Researcher: The target is a cupin type-2 domain-containing protein from Pseudomonadota.

Target sequence: MQVKPLIAGDAMTLLEIHYAAGSGAQPHAHDHESVIYVVHGRIKTQIGTETHSLGAGDACRHPAGETHAVEALEDTVIVEIKSPPPHLGDLFGK

Starting antibody Fv: VH: QVQLKESGPGLVAPSQSLSITCTVSGFSLTGYAVNWVRQPPGKGLEWLGMITSDGNPGYNSALKSRLSISKDNSKSQVFLKMNSLHTDDTARYYCARGYRASLDYWGQGTTLTVSS VL: DIQMTQSPASLSASVGETVTITCRASGNGDDLVAWYQQKQGKSPQLLVYYADELADGVPSRFSGSGSGTQYSLKINSLQPEDFGSYYCQHHELFPATFGGGTKLEIK

Modelled complex:
Amino acid sequence: MQVKPLIAGDAMTLLEIHYAAGSGAQPHAHDHESVIYVVHGRIKTQIGTETHSLGAGDACRHPAGETHAVEALEDTVIVEIKSPPPHLGDLFGK
Amino acid sequence: QVQLKESGPGLVAPSQSLSITCTVSGFSLTGYAVNWVRQPPGKGLEWLGMITSDGNPGYNSALKSRLSISKDNSKSQVFLKMNSLHTDDTARYYCARGYRASLDYWGQGTTLTVSS
Amino acid sequence: DIQMTQSPASLSASVGETVTITCRASGNGDDLVAWYQQKQGKSPQLLVYYADELADGVPSRFSGSGSGTQYSLKINSLQPEDFGSYYCQHHELFPATFGGGTKLEIK
Repeated sequence: MQVKPLIAGDAMTLLEIHYAAGSGAQPHAHDHESVIYVVHGRIKTQIGTETHSLGAGDACRHPAGETHAVEALEDTVIVEIKSPPPHLGDLFGK
Repeated sequence: QVQLKESGPGLVAPSQSLSITCTVSGFSLTGYAVNWVRQPPGKGLEWLGMITSDGNPGYNSALKSRLSISKDNSKSQVFLKMNSLHTDDTARYYCARGYRASLDYWGQGTTLTVSS
Repeated sequence: DIQMTQSPASLSASVGETVTITCRASGNGDDLVAWYQQKQGKSPQLLVYYADELADGVPSRFSGSGSGTQYSLKINSLQPEDFGSYYCQHHELFPATFGGGTKLEIK
């Protein structure tokens, strides 16, 4: 997983994230709300007990404090907006 | 050319441990997950577990207390270990590459017989 | 875990016929269903992924369909080389589950 901070505003930060096929994030939660848009590829997400498959052009929301997981089913590029803006160390951690 | 090849002991006594090595070529273990599947004689396919490109293993819940999956990226090898073997563990064991929520390349499989 | 109930368990058909094999998922599926062919004594081979996408090199007489809880593999104009066993598989977050299999025999 590679993270490119694209732009940071006062209320939110836009990231570009690259996943290799078969990579992902185990179930975790954070205090930021996130919105994700799939640029290309495909991911499977779990948000609470619900799962979704997202391809290019699809989007989803990860509520603040909600446990979520991500698996890249192919080489995948997403953009992610986080609010409130995270610390720099938090970007590379999660 | 994507290839996977299993290598194992062939015959093992009950209560012993199984170790099988999957050697891959034509792709990097850092770019794909690898899965383990077995097939008892005359029966269907049973998923055992997998290891992600990031090195995180996952297991069939019914078997997870006996299974361990690991890999060595630099050697292009994935390892399956199963403890406390029973005669019911007699099967052909496959490794397969995970891609697009599917298993797109399979090894030839290696037969394990668990017998006294 | 989602279970896949595959039917029929066995099927006999003649060359040139069209056959359909089905899988039912025990819970909400997200169309991450794959189909495999296994000829006697050989390793499985991928036919279909994402429920309806044909894998490279697979003849167009094979097709997958379905969504939600119901999935099908259809073989049009059955050829002698098509007999063998067929398996569906659902992909959970990282783990996978196979259906029980279908043995396709030629009359």

Modeller: All the structures and binding effects here come from computation, not measurement.

Researcher: Numbering each chain sequentially, with H: for heavy, L: for light and no prefix for the target, predict the consequence of H:V34I/L:L32D/L:H91K for engagement.

Modeller: Probably stronger engagement, so this becomes the working design. In CDR-L1, L:Leu32 rests against Lys44, Ser53 and Leu73, whereas aspartate forms salt bridges with Arg42 and Lys44 and hydrogen-bonds to Ser53. In CDR-L3, L:Lys91 turns histidine's hydrogen bond with Glu71 into a salt bridge and touches Leu73. H:Ile34 makes no lasting contact. Charge pairing likely explains the gain, though no mutation is isolated.

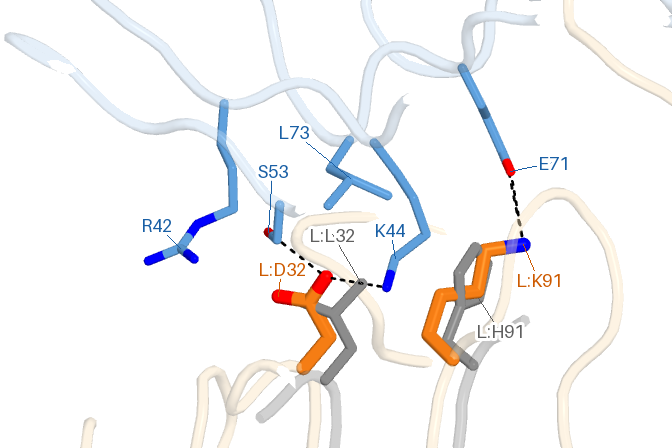
L:L32D/L:H91K with Arg42, Lys44 and Glu71, showing old side chains in gray, new ones in orange and target residues in blue. Here and below, any dashes link polar atoms that lie close in one sampled model; the description keeps to bonds found in a majority of the models.

Researcher: H:Y99D/H:R100K/L:E53D: good idea or bad idea for binding?

Modeller: Bad idea; predicted binding drops, and the mutant is set aside. In CDR-H3, H:Tyr99 lies against Ala21 and Glu74, which aspartate only grazes. H:Lys100 keeps arginine's backbone hydrogen bond to Leu73 but loses its salt bridge to Glu74. L:Asp53 makes no lasting contact, and L:Asp30 loses its bridge to Lys44. Which loss matters is unclear.

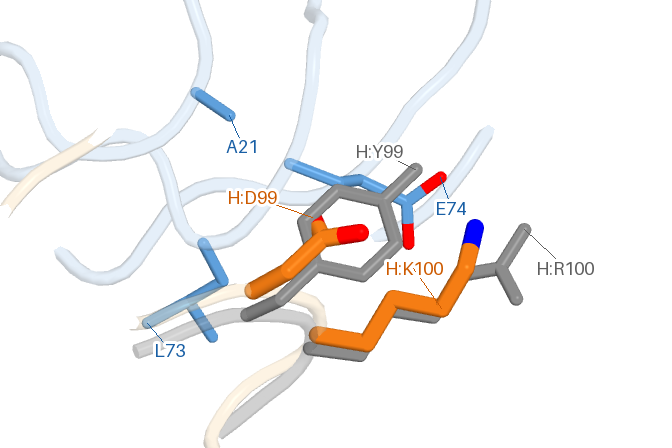
H:Y99D/H:R100K with Ala21, Leu73 and Glu74.

Researcher: Would H:T52S/L:D32Y outcompete the working design?

Modeller: No, it is predicted to lose badly, with no reliable bound arrangement. H:Thr52 in CDR-H2 normally touches Ser23. The likelier problem is replacing L:Asp32 with a bulky neutral ring that cannot form salt bridges with Arg42 or Lys44.

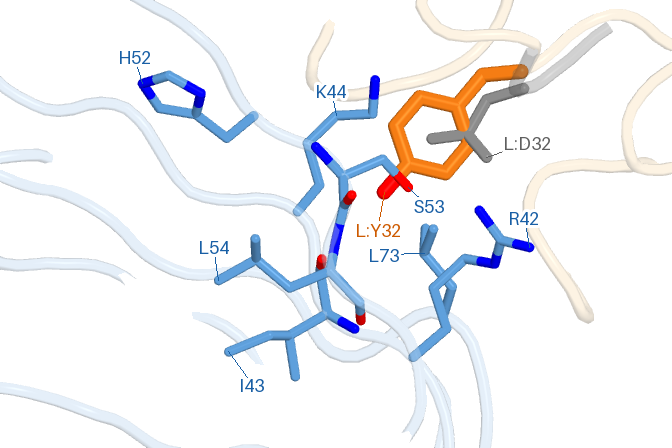
L:D32Y laid onto the earlier pose, with Arg42, Lys44 and Ser53.

Researcher: Would you expect H:Y32E/H:A33N/H:Y99E to help engagement?

Modeller: No, it should hinder it severely, and no convincing complex emerges. In CDR-H1, H:Tyr32 skims Ala21 and H:Ala33 fits against Gly22, while H:Tyr99 meets Ala21 and Glu74. Asparagine may crowd the glycine, and two added glutamates may be costly to bury there.

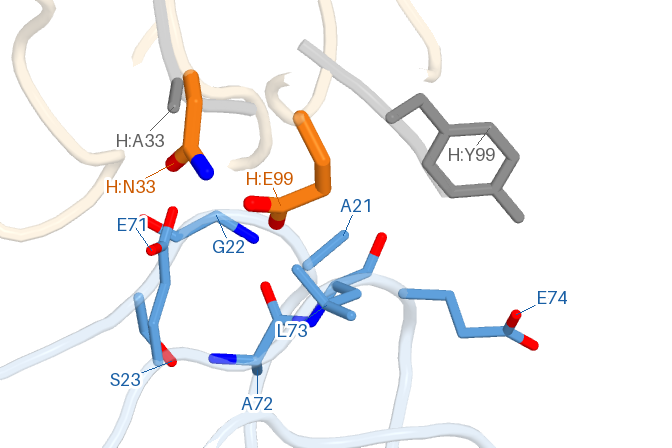
H:A33N/H:Y99E laid onto the earlier pose, with Ala21, Gly22 and Glu74.

Researcher: How would you characterise the impact of H:S53T/L:L93R on the bound state?

Modeller: The modelled bound state is greatly destabilised, leaving the new contacts uncertain. H:Ser53 hydrogen-bonds to the backbone of Ala21, Gly22 and Ser23, where an extra methyl might not fit. L:Leu93 lies against Lys44, Gln46, Ala69 and Val70, so arginine could bring like charges together at Lys44.

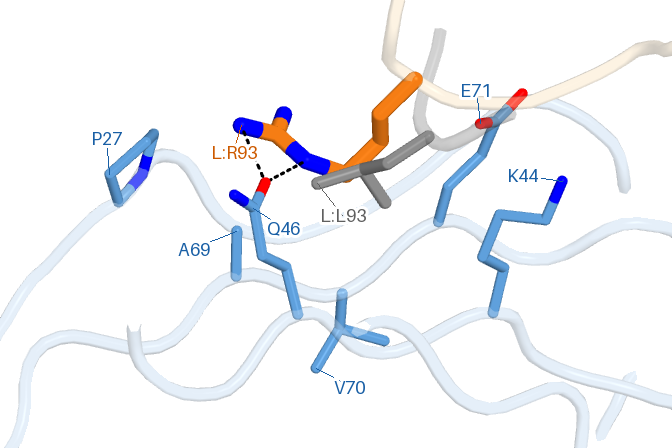
L:L93R with Lys44, Gln46, Ala69 and Val70.

Researcher: Predict the consequence of H:T52Y/L:H90E/L:L93W.

Modeller: Probably much weaker engagement. H:Tyr52 exchanges threonine's Ser23 contact for Gly22 and Glu71, L:Trp93 extends leucine's footprint to Thr45 and Glu71, and L:Glu90 loses a faint touch on Lys44. Meanwhile, L:Phe94 loses its packing and backbone hydrogen bond with Glu71, and H:Tyr99 leaves Glu74. The larger rings seem to gain contacts by displacing their neighbours.

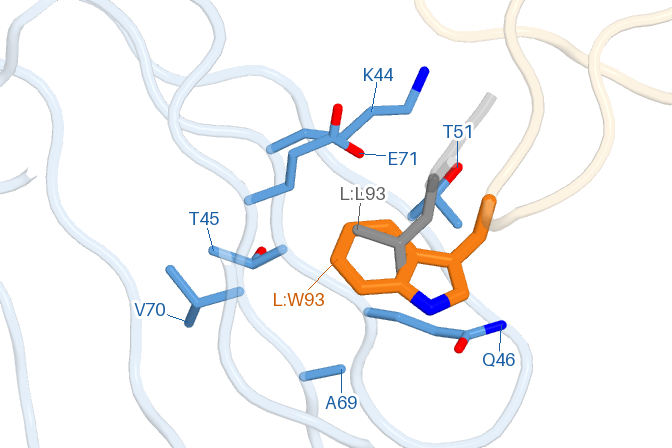
L:L93W with Lys44, Thr45, Gln46 and Glu71.

Researcher: Is H:Y99L/H:A101Y/L:K91Q a good or bad idea?

Modeller: Bad idea; predicted binding drops sharply, and the antibody finds no dependable placement. Glutamine cannot keep the salt bridge from L:Lys91 to Glu71. H:Ala101 sits against Leu73, where tyrosine may be too large, and H:Leu99 removes the ring beside Ala21 and Glu74. Any of these could contribute.

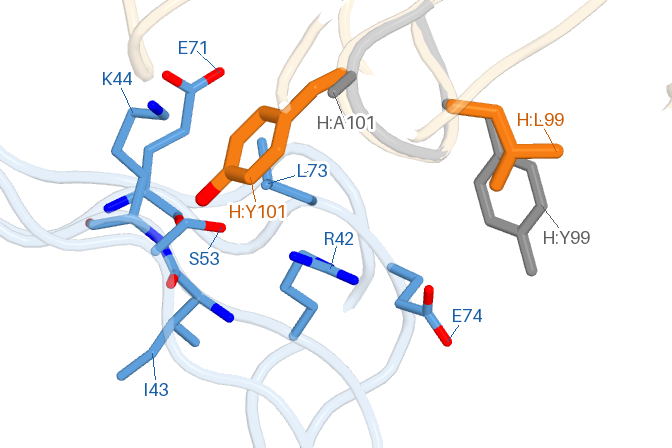
H:Y99L/H:A101Y laid onto the earlier pose, with Glu71, Leu73 and Glu74.

Researcher: Would H:Y99N/L:D32L/L:K91H outcompete the working design?

Modeller: No, it is expected to lose. The light-chain reversions replace salt bridges to Arg42, Lys44 and Glu71 with packing and a histidine hydrogen bond. H:Asn99 only brushes tyrosine's former partners. H:Ser53 and H:Asp54 also lose hydrogen bonds to the backbone at Gly22 and Gly24, suggesting that the effect spreads across the interface.

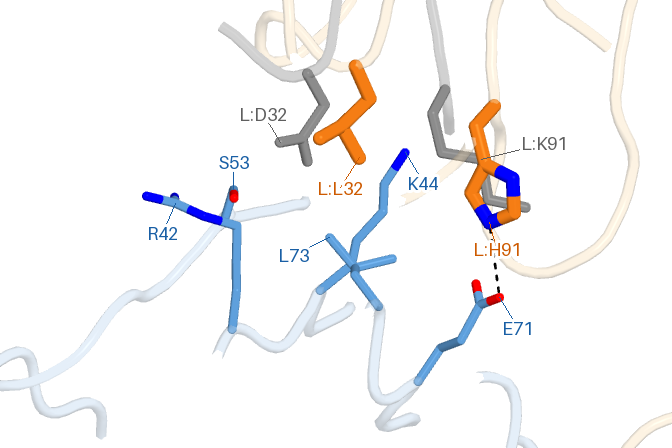
L:D32L/L:K91H with Arg42, Lys44 and Glu71.

Researcher: Would you expect H:R100K/L:E53D/L:P95T to help?

Modeller: Yes, it is predicted to help, and all three mutations join the working design. H:Lys100 keeps the Leu73 backbone bond and Glu74 packing but gives up the salt bridge. Neither light-chain position touches the target consistently. H:Asn56 gains contact with Gln26, while L:Leu93 leaves Ala69. These contacts do not readily explain the gain. The first two mutations also appeared in a losing mutant, so their context matters.

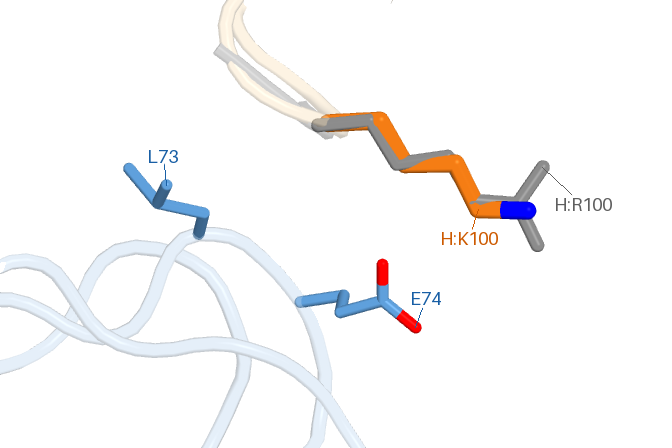
H:R100K with Leu73 and Glu74.

Researcher: How does H:Y99I/H:A101M/L:F94W affect the bound state?

Modeller: It is strongly destabilised in the prediction, with no trustworthy geometry. L:Phe94 fits against Gln26 and Glu71, and H:Ala101 against Leu73, so enlarging both may overfill the interface. The effect of removing the H:Tyr99 ring cannot be separated from theirs.

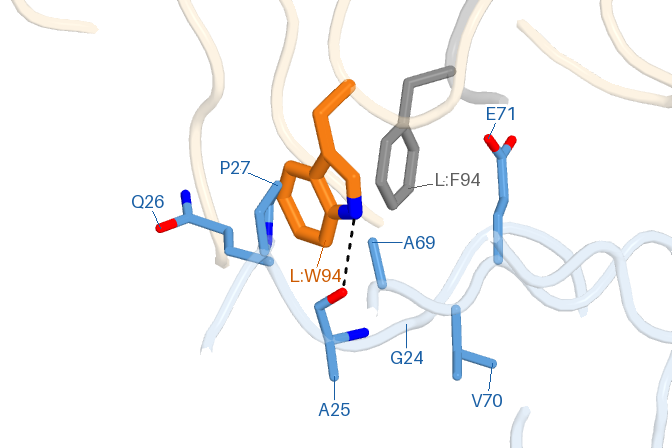
L:F94W with Gln26 and Glu71.

Researcher: Predict what H:T52A/H:D54N/L:F94K does to engagement.

Modeller: Probably weaker engagement. L:Lys94 keeps the backbone hydrogen bond to Glu71 but loses the ring's packing and forms no salt bridge, so a nearby opposite charge is no guarantee of pairing. H:Asn54 loses aspartate's hydrogen bond to Gly24, while H:Ala52, like threonine, hardly reaches the target. H:Asn56 now hydrogen-bonds to Gln26, but H:Ala101 comes away from Leu73.

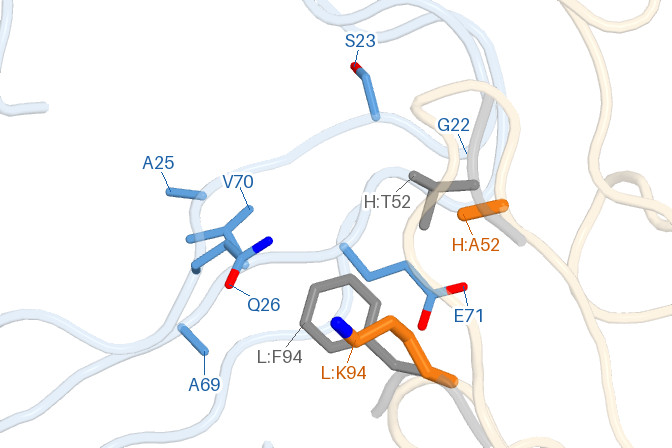
H:T52A/L:F94K with Gly22, Ser23, Gln26 and Glu71.

Researcher: H:D54E/L:D30I: good idea or bad?

Modeller: Bad idea; computed binding falls. H:Glu54 preserves the Ser23 and Gly24 contacts and adds a hydrogen bond to the Met1 backbone. L:Ile30 still touches Ser53 but loses aspartate's salt bridge to Lys44, which looks the likelier cost.

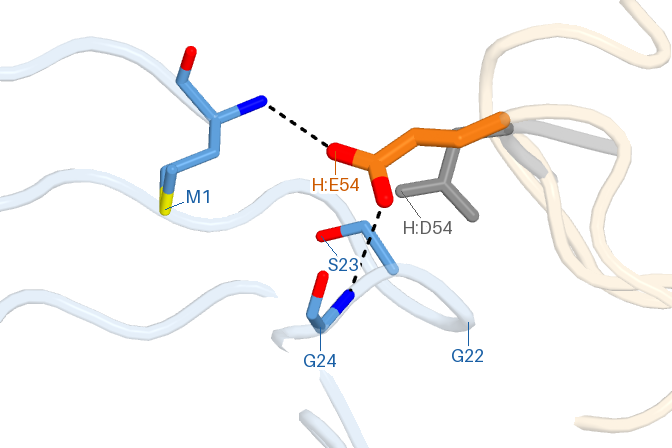
H:D54E with Met1, Ser23 and Gly24.

Researcher: Would H:G58S/H:Y99D outcompete the working design?

Modeller: Yes, it is predicted to, and both mutations are carried forward. H:Ser58 in CDR-H2, like glycine, makes no lasting contact. H:Asp99 gives up tyrosine's packing on Ala21 and Glu74, but H:Ala101 gains a backbone-to-backbone hydrogen bond with Leu73, and L:Tyr50 settles against Glu74. CDR-H3 may be seating more closely. Since H:Y99D also featured in a losing mutant, any benefit may depend on its companions.

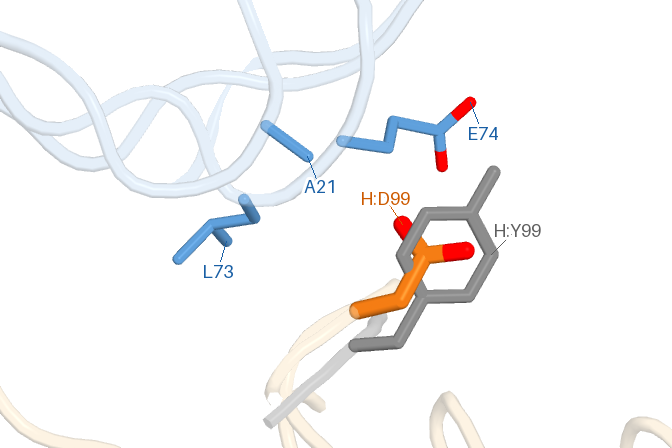
H:Y99D with Ala21, Leu73 and Glu74.

Researcher: Would you expect L:Y50V/L:L93D to help?

Modeller: No, it should hinder engagement greatly, and no credible binding mode appears. L:Tyr50 in CDR-L2 lies against Arg42 and Glu74 and hydrogen-bonds to the latter; valine lacks both the reach and the hydroxyl. L:Asp93 would put a charge where leucine covers Lys44 and Gln46, not far from acidic Glu71.

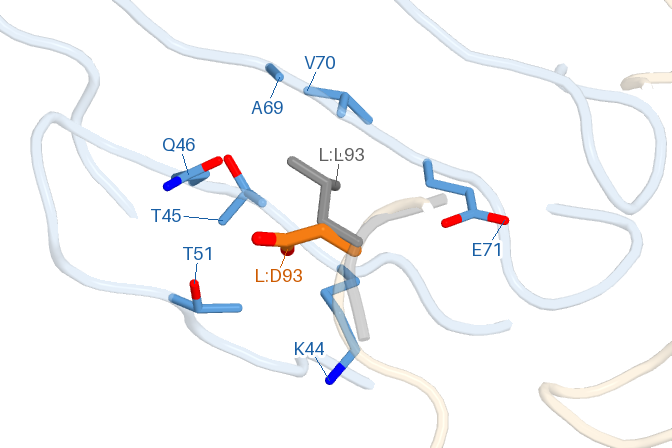
L:L93D laid onto the earlier pose, with Lys44, Gln46 and Glu71.

Researcher: How would you characterise the bound state with L:D32K/L:Y50E/L:L93Q?

Modeller: It is predicted to be heavily destabilised, too uncertain to read contacts from. L:Asp32 pairs with Lys44 and L:Tyr50 bonds to Glu74, so both replacements would face a like charge and plausibly be repelled. Glutamine also makes the packing surface of L:Leu93 polar.

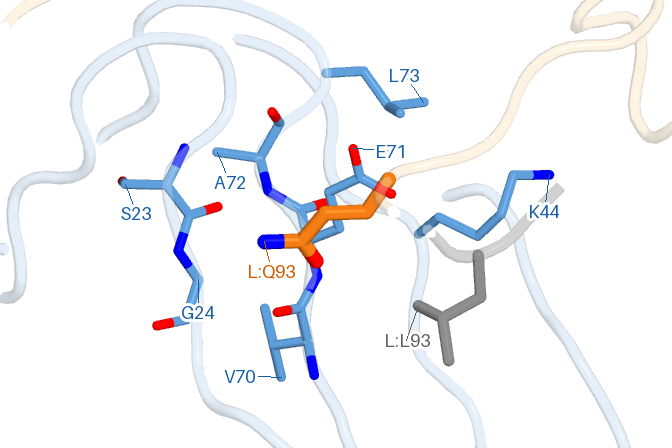
L:L93Q laid onto the earlier pose, with Lys44, Val70 and Glu71.

Researcher: Predict the consequence of H:D54N/H:N56D/H:K100V.

Modeller: Probably far weaker engagement. The old residues hold Ser23, Gly24, Gln26, Leu73 and Glu74. The new ones land elsewhere: H:Asn54 on Leu6, H:Asp56 on Ile7 and Ala8, and H:Val100 on Val3, Pro5, Leu88 and Phe92. This relocation suggests loss of the original grip more than discovery of a useful site.

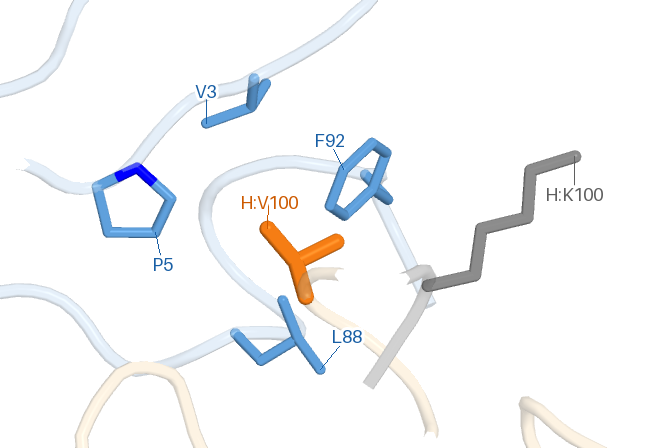
H:K100V with the old binder laid onto the new pose, beside Val3, Pro5, Leu88 and Phe92.

Researcher: Is H:K100R/L:D32L/L:K91H good or bad for binding?

Modeller: Bad; predicted binding drops. H:Arg100 makes the same contacts as lysine. L:Leu32 and L:His91 still touch Lys44 and Glu71, respectively, but lose their salt bridges. L:Glu92 picks up a bridge to Lys44, yet the heavy chain loses hydrogen bonds to the backbone at Gly22, Gly24 and Leu73.

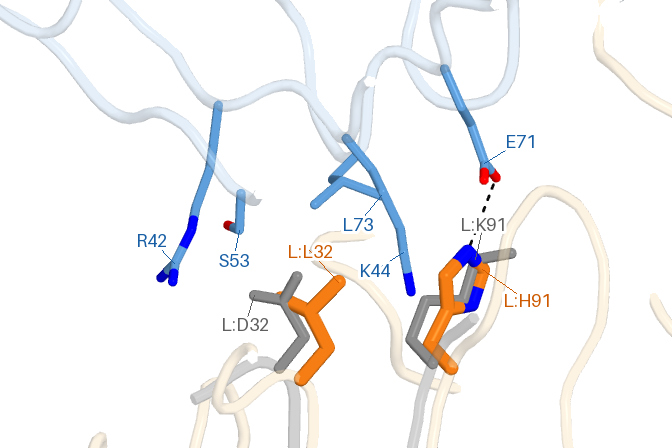
L:D32L/L:K91H with Lys44, Ser53, Glu71 and Leu73.

Researcher: Would L:D32L/L:K91H/L:E92D outcompete the working design?

Modeller: No, it is expected to lose by a wide margin. L:Asp92 bridges to Lys44, which glutamate only grazed, but the reversions again remove two salt bridges, and the same heavy-chain hydrogen bonds disappear. L:His91 also loses the backbone bond to Lys44. A neighbouring acid apparently cannot stand in for the L:Asp32 and L:Lys91 pair.

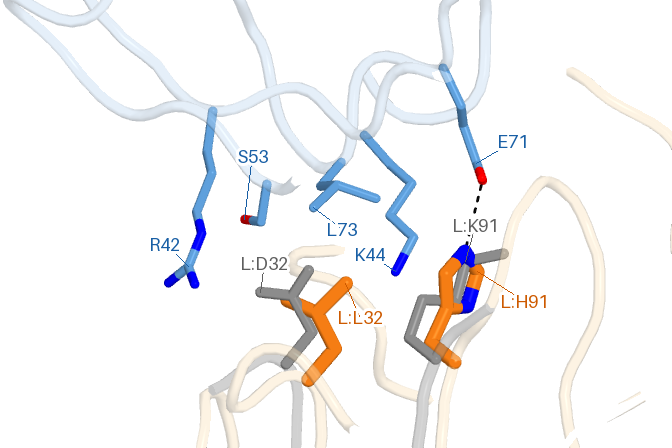
L:D32L/L:K91H with Arg42, Lys44, Glu71 and Leu73.

Researcher: Which design comes out best overall?

Modeller: The working design, carrying H:V34I/H:G58S/H:Y99D/H:R100K and L:L32D/L:E53D/L:H91K/L:P95T. It is predicted to bind far better than the start, with a confidently modelled interface.

Final sequence: VH: QVQLKESGPGLVAPSQSLSITCTVSGFSLTGYAINWVRQPPGKGLEWLGMITSDGNPSYNSALKSRLSISKDNSKSQVFLKMNSLHTDDTARYYCARGDKASLDYWGQGTTLTVSS VL: DIQMTQSPASLSASVGETVTITCRASGNGDDDVAWYQQKQGKSPQLLVYYADDLADGVPSRFSGSGSGTQYSLKINSLQPEDFGSYYCQHKELFTATFGGGTKLEIK

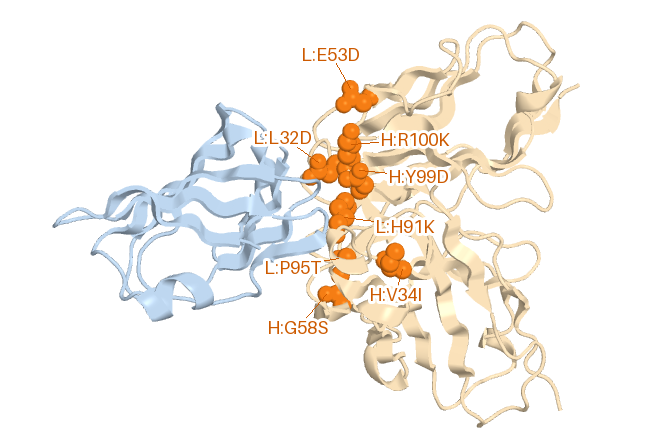
The whole final complex, with the target pale blue, the binder pale orange and side chains that differ from the start as orange spheres.

Researcher: What does this target want from a binder?

Modeller: The predictions favor complementary charges on its strands: L:Asp30 and L:Asp32 at Lys44, and L:Lys91 at Glu71. Every mutant reverting L:Asp32 and L:Lys91 together loses. Around these charges, they favor a hydrogen-bonding aromatic at L:Tyr50 for Arg42 and Glu74, an aliphatic side chain at L:Leu93 for Lys44 and Gln46, and the ring of L:Phe94 for Gln26 and Glu71.

On the heavy chain, they favor close approach to the target's backbone. Small H:Ala33 and short, polar H:Ser53 and H:Asp54 fit along Ala21 to Gly24, while H:Lys100 and H:Ala101 bond through their own backbones to Leu73. The H:Tyr99 ring and the H:Arg100 salt bridge appear dispensable in a suitable background.

They argue against like charges facing Lys44 or Glu74 from the light chain, charged replacements for L:Leu93 or L:Phe94, and extra bulk at those two positions or at H:Ala33 and H:Ala101. Because every mutant combines changes, each preference for a single position remains an inference.